# Minibinder mutations against the ChpA-ChpR toxin

The target is the bacterial endoribonuclease toxin of the ChpA-ChpR toxin-antitoxin system.

Target sequence: MVGGKTQAPGQGQLLKLDLDPTLGHEHKGFRPVLVVSAALFNRHTGFCWVVPVTTPQKGLPNEIRLPEGLPVYGTLLLSQLRSIDWRARPFTVAGTVPAVFLEDINARLASVLELE

Starting binder sequence: SEEIEKLRASFKQKTKEAEKKHDEEIEKVDDAEKHLKAIRNYLKEFRKLTKDFAKEFDRLEEEES

Predicted structure:
């Protein structure tokens, strides 16, 4: 871990971390992800929910393009939502998505889960 | 606390099993409607596991108080 103590990730942050082979072979390696779980949840549990970003589009129904102007480019794969033990996994913070975009992502996740 | 760390380990195991099952299922699906259904089922399971974890975590923290 570079830079000393690790802080809990915040909702809407873009992280770079290794999604290693246990999570999928097609996009192995160090990759950007979007944190979608709330900071309080992340701090209390030691886990966070992340959605990976990819540059190739595969035509999957839950692909959402990141807005322009971010330090990360690509498409979110909602179908690849993962739980990450952020205490045990090295990561760096690459940026934060705009609040309006985060609201759209949360609405889409709620729609898929059929939440009101 | 050791009980909370055991809870975290259990959660990690359960979510990894759900992720593996989902990855295998997604590879077998051959049309868009079945693909969406598989995604919905996965997210529902993932949400349930997370809610169960949060409920037990809160209970254990209250015992600490």
């Amino acid at each position: 871990m570079v830079g000393g103590k690790t802080q809990a990730p915040g909702q809407g942050q873009l992280l770079k971390l290794d999604l290693d082979p246990t999570l999928g072979h097609e996009h192995k390696g160090f990759r950007p992800v979007l944190v979608v779980s709330a900071a309080l949840f992340n701090r209390h549990t030691g886990f966070c929910w992340v959605v990976p970003v990819t540059t190739p589009q595969k035509g999957l129904p839950n692909e959402i393009r990141l807005p322009e102007g971010l330090p990360v480019y690509g498409t979110l794969l909602l179908s690849q939502l993962r739980s990450i033990d952020w205490r045990a996994r090295p990561f760096t913070v690459a940026g934060t998505v705009p609040a309006v975009f985060l609201e759209d992502i949360n609405a889409r996740l709620a729609s898929v889960l059929e939440l009101e | 606390s050791e009980e909370i760390e055991k809870l975290r380990a259990s959660f990690k195991q359960k979510t990894k099993e759900a992720e593996k099952k989902h990855d295998e299922e997604i590879e077998k699906v051959d049309d868009a409607e079945k693909h969406l259904k598989a995604i919905r089922n996965y997210l529902k399971e993932f949400r349930k596991l997370t809610k169960d974890f949060a409920k037990e975590f809160d209970r254990l923290e209250e015992e600490e108080s």

All structures and effects on binding are computational predictions, not measurements.

## Mutant 1: arginine 8 to serine, glutamate 19 to aspartate, histidine 35 to tyrosine, arginine 40 to tyrosine

On the binder's first helix, Arg8 hydrogen-bonds to the backbone of target His44 and Thr45, and Glu19 forms a salt bridge with target Arg82. On its second, His35 and Arg40 touch target Leu60 and Val112, respectively.

This variant is predicted to bind far worse than the starting design, which remains the baseline. No reliable complex emerges. The shorter side chains at 8 and 19 may fall short of their partners, but no mutation is isolated.

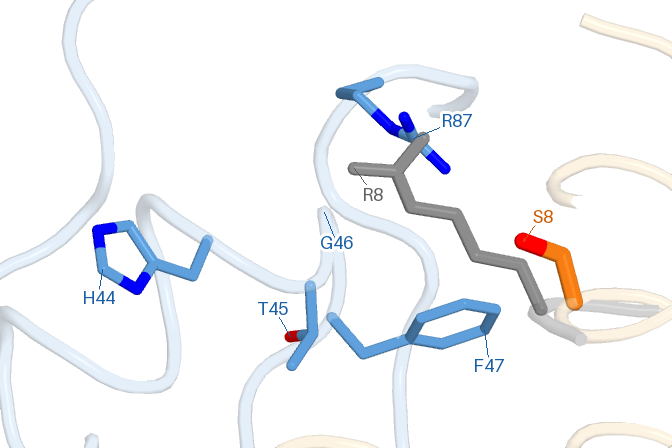
Arginine 8 to serine near target His44, Thr45 and Phe47, with the old side chain gray, the new one orange and target residues blue. The close-ups each come from a single predicted structure, whose polar contacts are dashed; some don't hold up in repeat predictions, and the text doesn't count them.

## Mutant 2: phenylalanine 46 to aspartate

Binder Phe46, midway along the second helix, rests against target Trp49, Leu81, Arg82 and Ser83.

For this variant, binding probably deteriorates sharply, and the baseline stands. Its placement on the target is uncertain. A carboxylate is likely costly to bury against tryptophan and leucine, even with an arginine nearby.

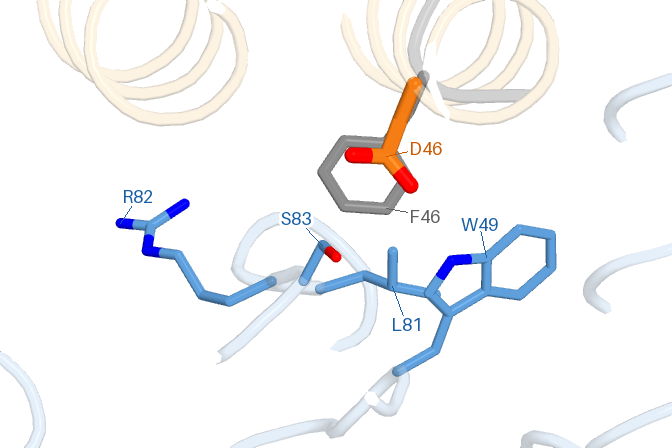
Phenylalanine 46 to aspartate beside target Trp49, Leu81, Arg82 and Ser83.

## Mutant 3: glutamate 5 to asparagine, lysine 12 to arginine, leucine 43 to serine, phenylalanine 46 to leucine

Binder Glu5 pairs with target Arg87, and Lys12 lies against target Phe47. Binder Leu43 meets target Leu81, Val112 and Leu113, next to the Phe46 site.

Introducing these mutations leaves predicted affinity about the same, and they are not retained. Binder Asn5 has no lasting partner, Arg12 still touches target Phe47, and Ser43 hydrogen-bonds to the backbone of target Leu109. Binder Leu46 keeps target Trp49 and Leu81, suggesting that this position needs hydrophobic character more than a ring.

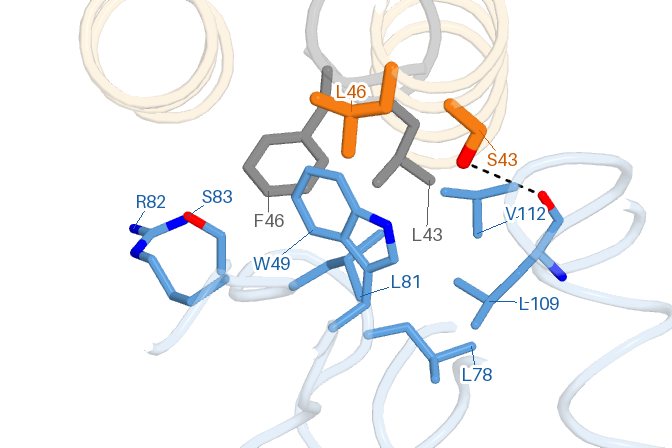
Phenylalanine 46 to leucine and leucine 43 to serine near target Trp49, Leu81 and Leu109.

## Mutant 4: arginine 8 to lysine, arginine 40 to aspartate, leucine 43 to serine, arginine 47 to glutamate

Binder Arg8 engages the target's His44–Phe47 stretch, while Arg40, Leu43 and Arg47 together cover target Val112, Leu113 and Leu115.

The combination is predicted to be unfavorable for binding and is discarded. No dependable pose is found. Since Ser43 is tolerated in mutant 3, suspicion falls on Lys8 or on the charge reversals near the target's acidic C-terminus.

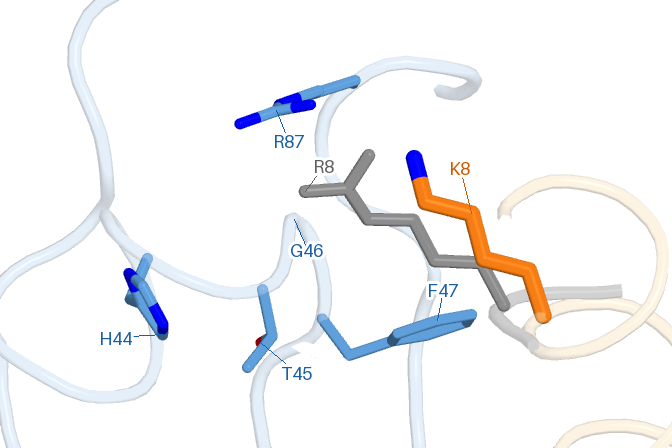
Arginine 8 to lysine near target His44, Thr45, Phe47 and Arg87.

## Mutant 5: isoleucine 39 to threonine

Binder Ile39, on the second helix, contacts Ser79 in a target loop.

The threonine variant is predicted to bind far better and becomes the baseline. Thr39 keeps that contact, and binder Arg8 gains a salt bridge to target Asp85. A smaller, polar side chain may suit the serine, though the local contacts do not explain so large a gain.

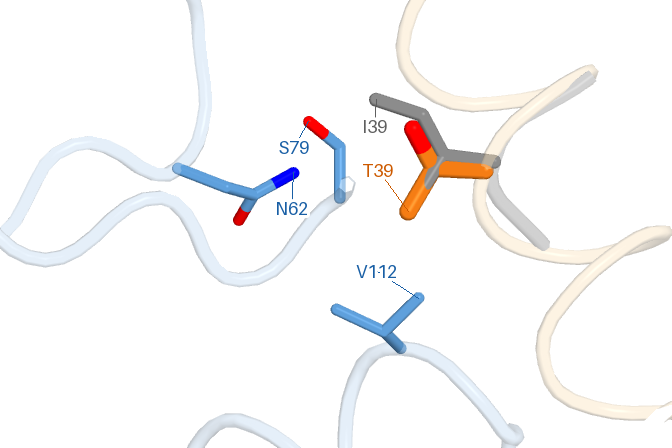
Isoleucine 39 to threonine near target Asn62, Ser79 and Val112.

## Mutant 6: leucine 43 to phenylalanine

Binder Leu43 occupies the hydrophobic patch formed by target Leu81, Val112 and Leu113.

For this variant, binding probably changes little, so the baseline is kept. The ring additionally reaches target Leu78, Ser79 and Leu109, but binder His35 loses target Pro61 and Lys44 loses target Leu113. These changes may offset one another.

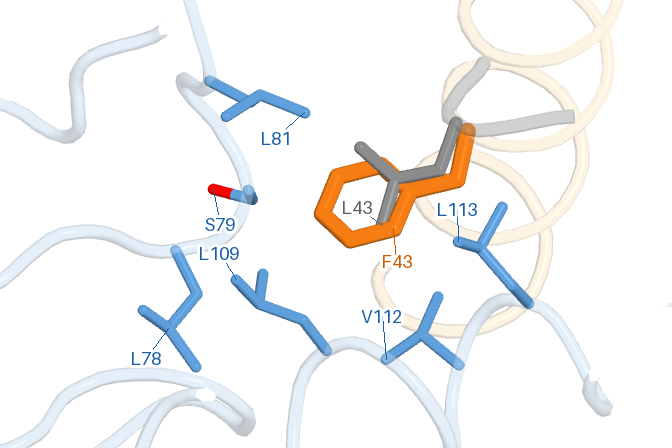
Leucine 43 to phenylalanine among target Leu78, Leu81, Leu109, Val112 and Leu113.

## Mutant 7: phenylalanine 11 to lysine, threonine 15 to isoleucine, histidine 35 to tyrosine, leucine 43 to phenylalanine

Binder Phe11, Thr15 and His35 touch target Phe47, Ser83 and Pro61, respectively, and Leu43 sits in its hydrophobic patch.

Introducing this set greatly lowers predicted affinity, and it is dropped. The complex cannot be modelled with confidence. Phe43 is tolerated alone, so the cause probably involves the other mutations, perhaps the charge placed beside target Phe47.

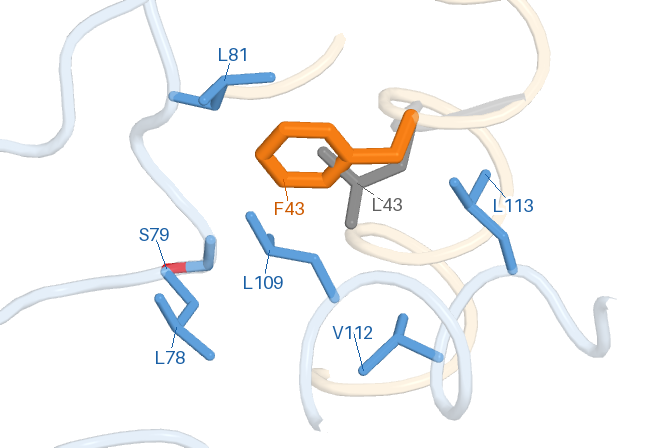
Leucine 43 to phenylalanine, overlaid on the baseline's pose, near target Leu81, Val112 and Leu113.

## Mutant 8: phenylalanine 11 to histidine

Binder Phe11, on the first helix, leans on Phe47 in a target strand.

Histidine is predicted to be favorable for binding and joins the baseline. It preserves the contact with target Phe47. A smaller, more polar ring may fit this site better, although no new interaction accounts for the gain.

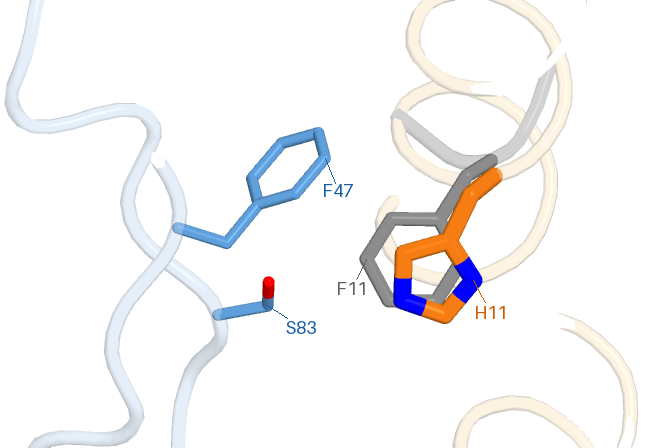
Phenylalanine 11 to histidine beside target Phe47 and Ser83.

## Mutant 9: alanine 32 to proline

Binder Ala32, near the start of the second helix, only grazes target Pro61.

The proline variant is predicted to bind about as well and is not adopted. Pro32 rests more fully on target Pro61, and binder Arg47 picks up target Leu115. Proline is often tolerated in a helix's first turn, and the added peripheral contact apparently matters little.

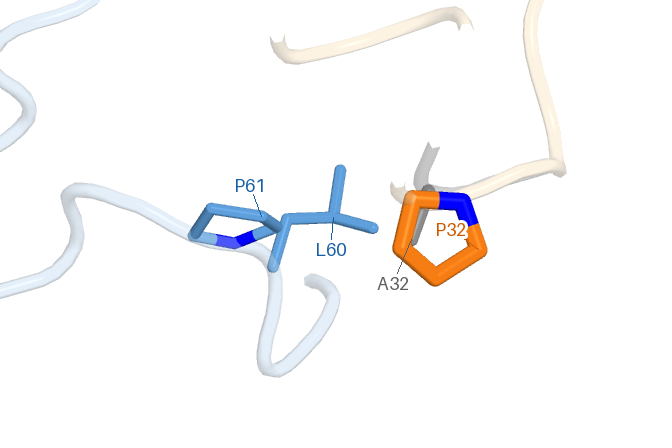
Alanine 32 to proline near target Leu60 and Pro61.

## Mutant 10: phenylalanine 53 to methionine

Binder Phe53, late in the second helix, nestles against target Phe41, Thr45 and Phe47.

For this variant, binding probably weakens greatly, and Phe53 stays. Met53 loses target Phe47, and binder Lys12 loses its salt bridge to target Asp85. New polar contacts from binder His11 and Glu19 do not compensate. This aromatic site likely favors a rigid ring over a flexible chain.

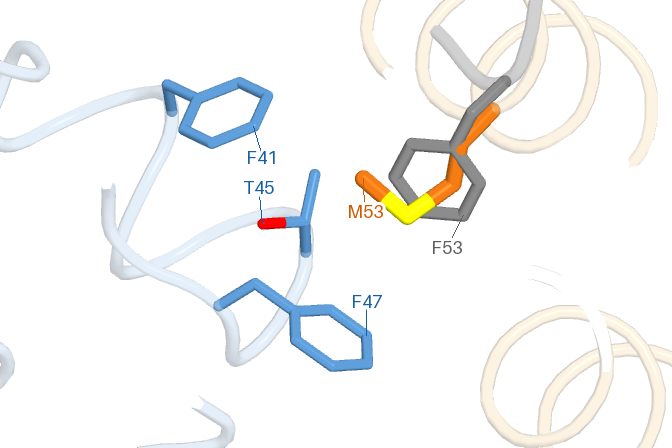
Phenylalanine 53 to methionine beside target Phe41, Thr45 and Phe47.

## Mutant 11: alanine 54 to tryptophan

Binder Ala54, on the second helix, makes no persistent contact with the target.

Introducing tryptophan keeps predicted affinity roughly level, leaving the baseline unchanged. Trp54 reaches target Phe41, His44 and Thr45, while binder Tyr42 loses its packing against target Leu81. Contact gained at the edge may be paid for at the center.

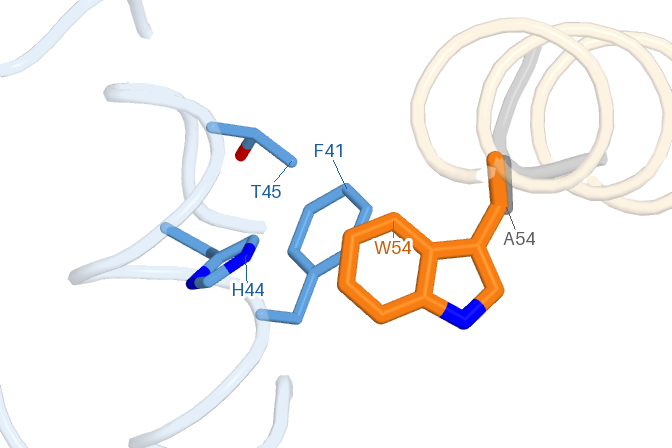
Alanine 54 to tryptophan near target Phe41, His44 and Thr45.

## Mutant 12: arginine 40 to alanine

In the baseline, binder Arg40 hydrogen-bonds to the backbone of target Val112 and forms a salt bridge with target Glu114.

Alanine is predicted to be neutral for binding and is not carried forward. It merely brushes target Val112 and Leu115, while binder Leu36 gains target Pro61. The lost polar interactions probably contribute little, as is common where water competes for them.

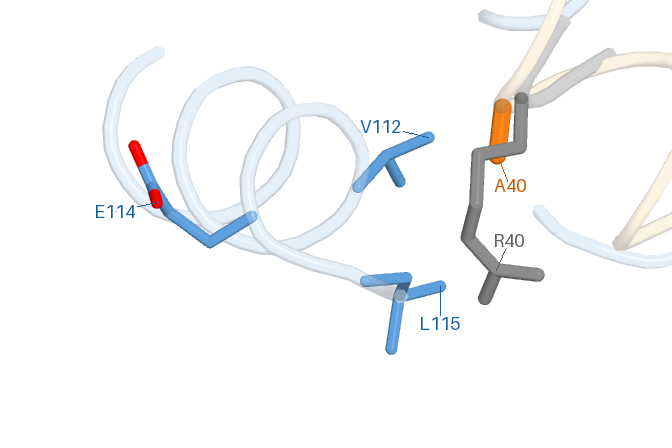
Arginine 40 to alanine near target Val112, Glu114 and Leu115.

## Mutant 13: arginine 47 to phenylalanine

Binder Arg47, on the second helix, lies along target Leu113.

The phenylalanine variant is predicted to bind about as well, and Arg47 is retained. The ring adds target Trp49 and Leu81, but binder Tyr42 and Leu43 lose packing against target Leu81 and Leu113, respectively. It seems mainly to redistribute contact within the patch.

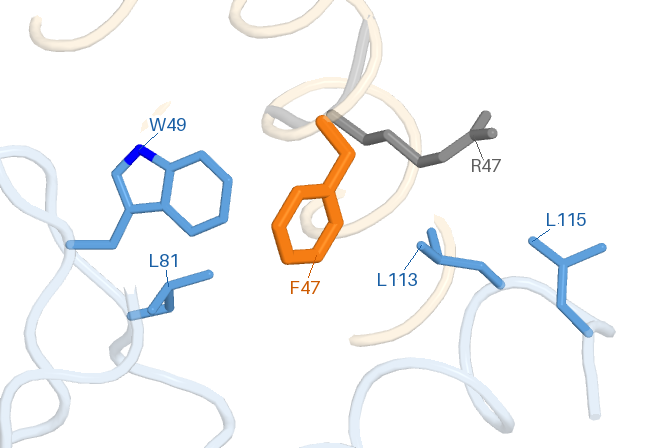
Arginine 47 to phenylalanine beside target Trp49, Leu81 and Leu113.

## Mutant 14: histidine 35 to tyrosine, leucine 43 to phenylalanine, threonine 50 to asparagine, glutamate 61 to isoleucine

Binder His35 now only skims target Ser79, Leu43 fills its usual patch, and Thr50 touches target Phe41 and Trp49. Binder Glu61 has no stable target partner.

For this variant, binding probably improves, and all four mutations enter the baseline. Binder Tyr35 covers target Leu60 and Pro61, and both it and Thr39 hydrogen-bond to target Ser79. Binder Phe43 adds target Ser79 and Leu109, Asn50 hydrogen-bonds to target Trp49, and Ile61 stays off the interface.

A firmer hold around target Ser79 is a plausible reason, but no single mutation can be credited. Tyr35 also appears in mutants 1 and 7, so their losses may stem from its companions.

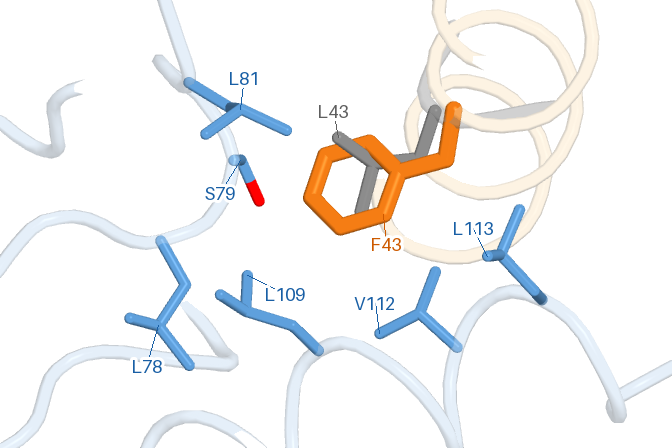
Leucine 43 to phenylalanine among target Ser79, Leu81, Leu109, Val112 and Leu113.

## Mutant 15: arginine 8 to lysine, tyrosine 35 to phenylalanine, arginine 47 to leucine, phenylalanine 57 to leucine

Binder Arg8 bonds to target Asp85 and the backbone of target Thr45 and Gly46. Binder Tyr35 bonds to target Ser79, Arg47 touches target Leu113, and Phe57 covers target His44 and Thr45.

Introducing these mutations lowers predicted affinity, so the baseline holds. Binder Lys8 loses the backbone bonds and salt bridge, Phe35 and Thr39 make no hydrogen bond to target Ser79, and Leu57 no longer packs against target His44. Binder Leu47 gains target Trp49, and Asp58 bonds to target His44. The lost polar anchors probably outweigh these gains, though individual effects are unresolved.

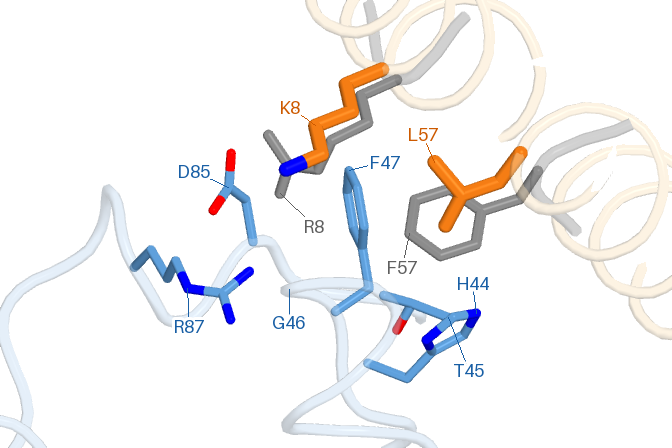
Arginine 8 to lysine and phenylalanine 57 to leucine near target His44, Thr45, Gly46 and Asp85.

## Mutant 16: phenylalanine 57 to isoleucine

Binder Phe57, toward the end of the second helix, lies over target His44 and Thr45.

Isoleucine is predicted to be unfavorable for binding and is not kept. It scarcely reaches target His44, and binder Arg8, Lys12 and Thr39 lose contacts with target Gly46, Asp85 and Ser79, respectively. Together with mutant 15, this suggests that branched aliphatic chains lack the ring's reach.

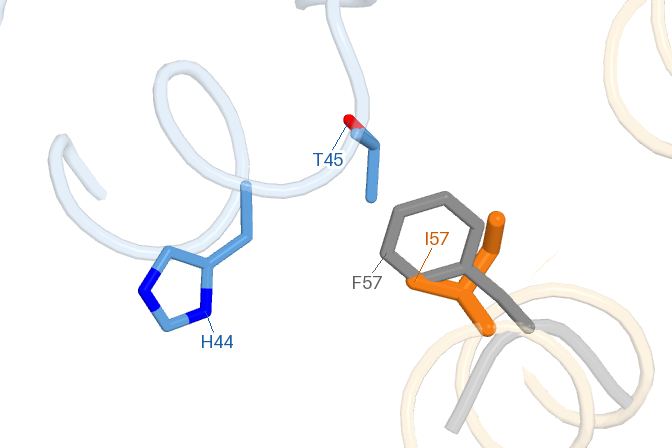
Phenylalanine 57 to isoleucine near target His44 and Thr45.

## Final design

The best design is mutant 14, which also carries isoleucine 39 to threonine and phenylalanine 11 to histidine. It has a confidently modelled interface and is predicted to bind far better than the starting design.

Final binder sequence: SEEIEKLRASHKQKTKEAEKKHDEEIEKVDDAEKYLKATRNYFKEFRKLNKDFAKEFDRLIEEES

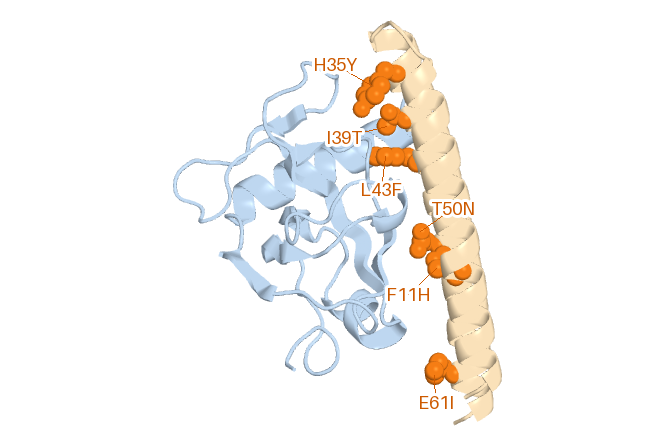
The final complex, with the target pale blue, the binder pale orange and side chains differing from the start shown as orange spheres.

## What the target wants from a binder

The predictions favor a hydrophobic residue at binder position 46, against target Trp49 and Leu81, and phenylalanines at 53 and 57, along the target's Phe41–Phe47 stretch. Histidine is preferred to phenylalanine at 11, and threonine to isoleucine at 39. Binder Tyr35 at target Ser79, Asn50 at target Trp49 and Arg8 between the target's backbone and Asp85 supply polar anchors, though these are supported only by combined mutants.

Binder positions 32, 40, 43, 47 and 54 appear more permissive, and extra packing at any one of them brings no clear predicted gain. The predictions argue against aspartate at 46, methionine at 53 and isoleucine at 57 and, less certainly, against replacing Arg8 or placing acidic residues at 40 and 47.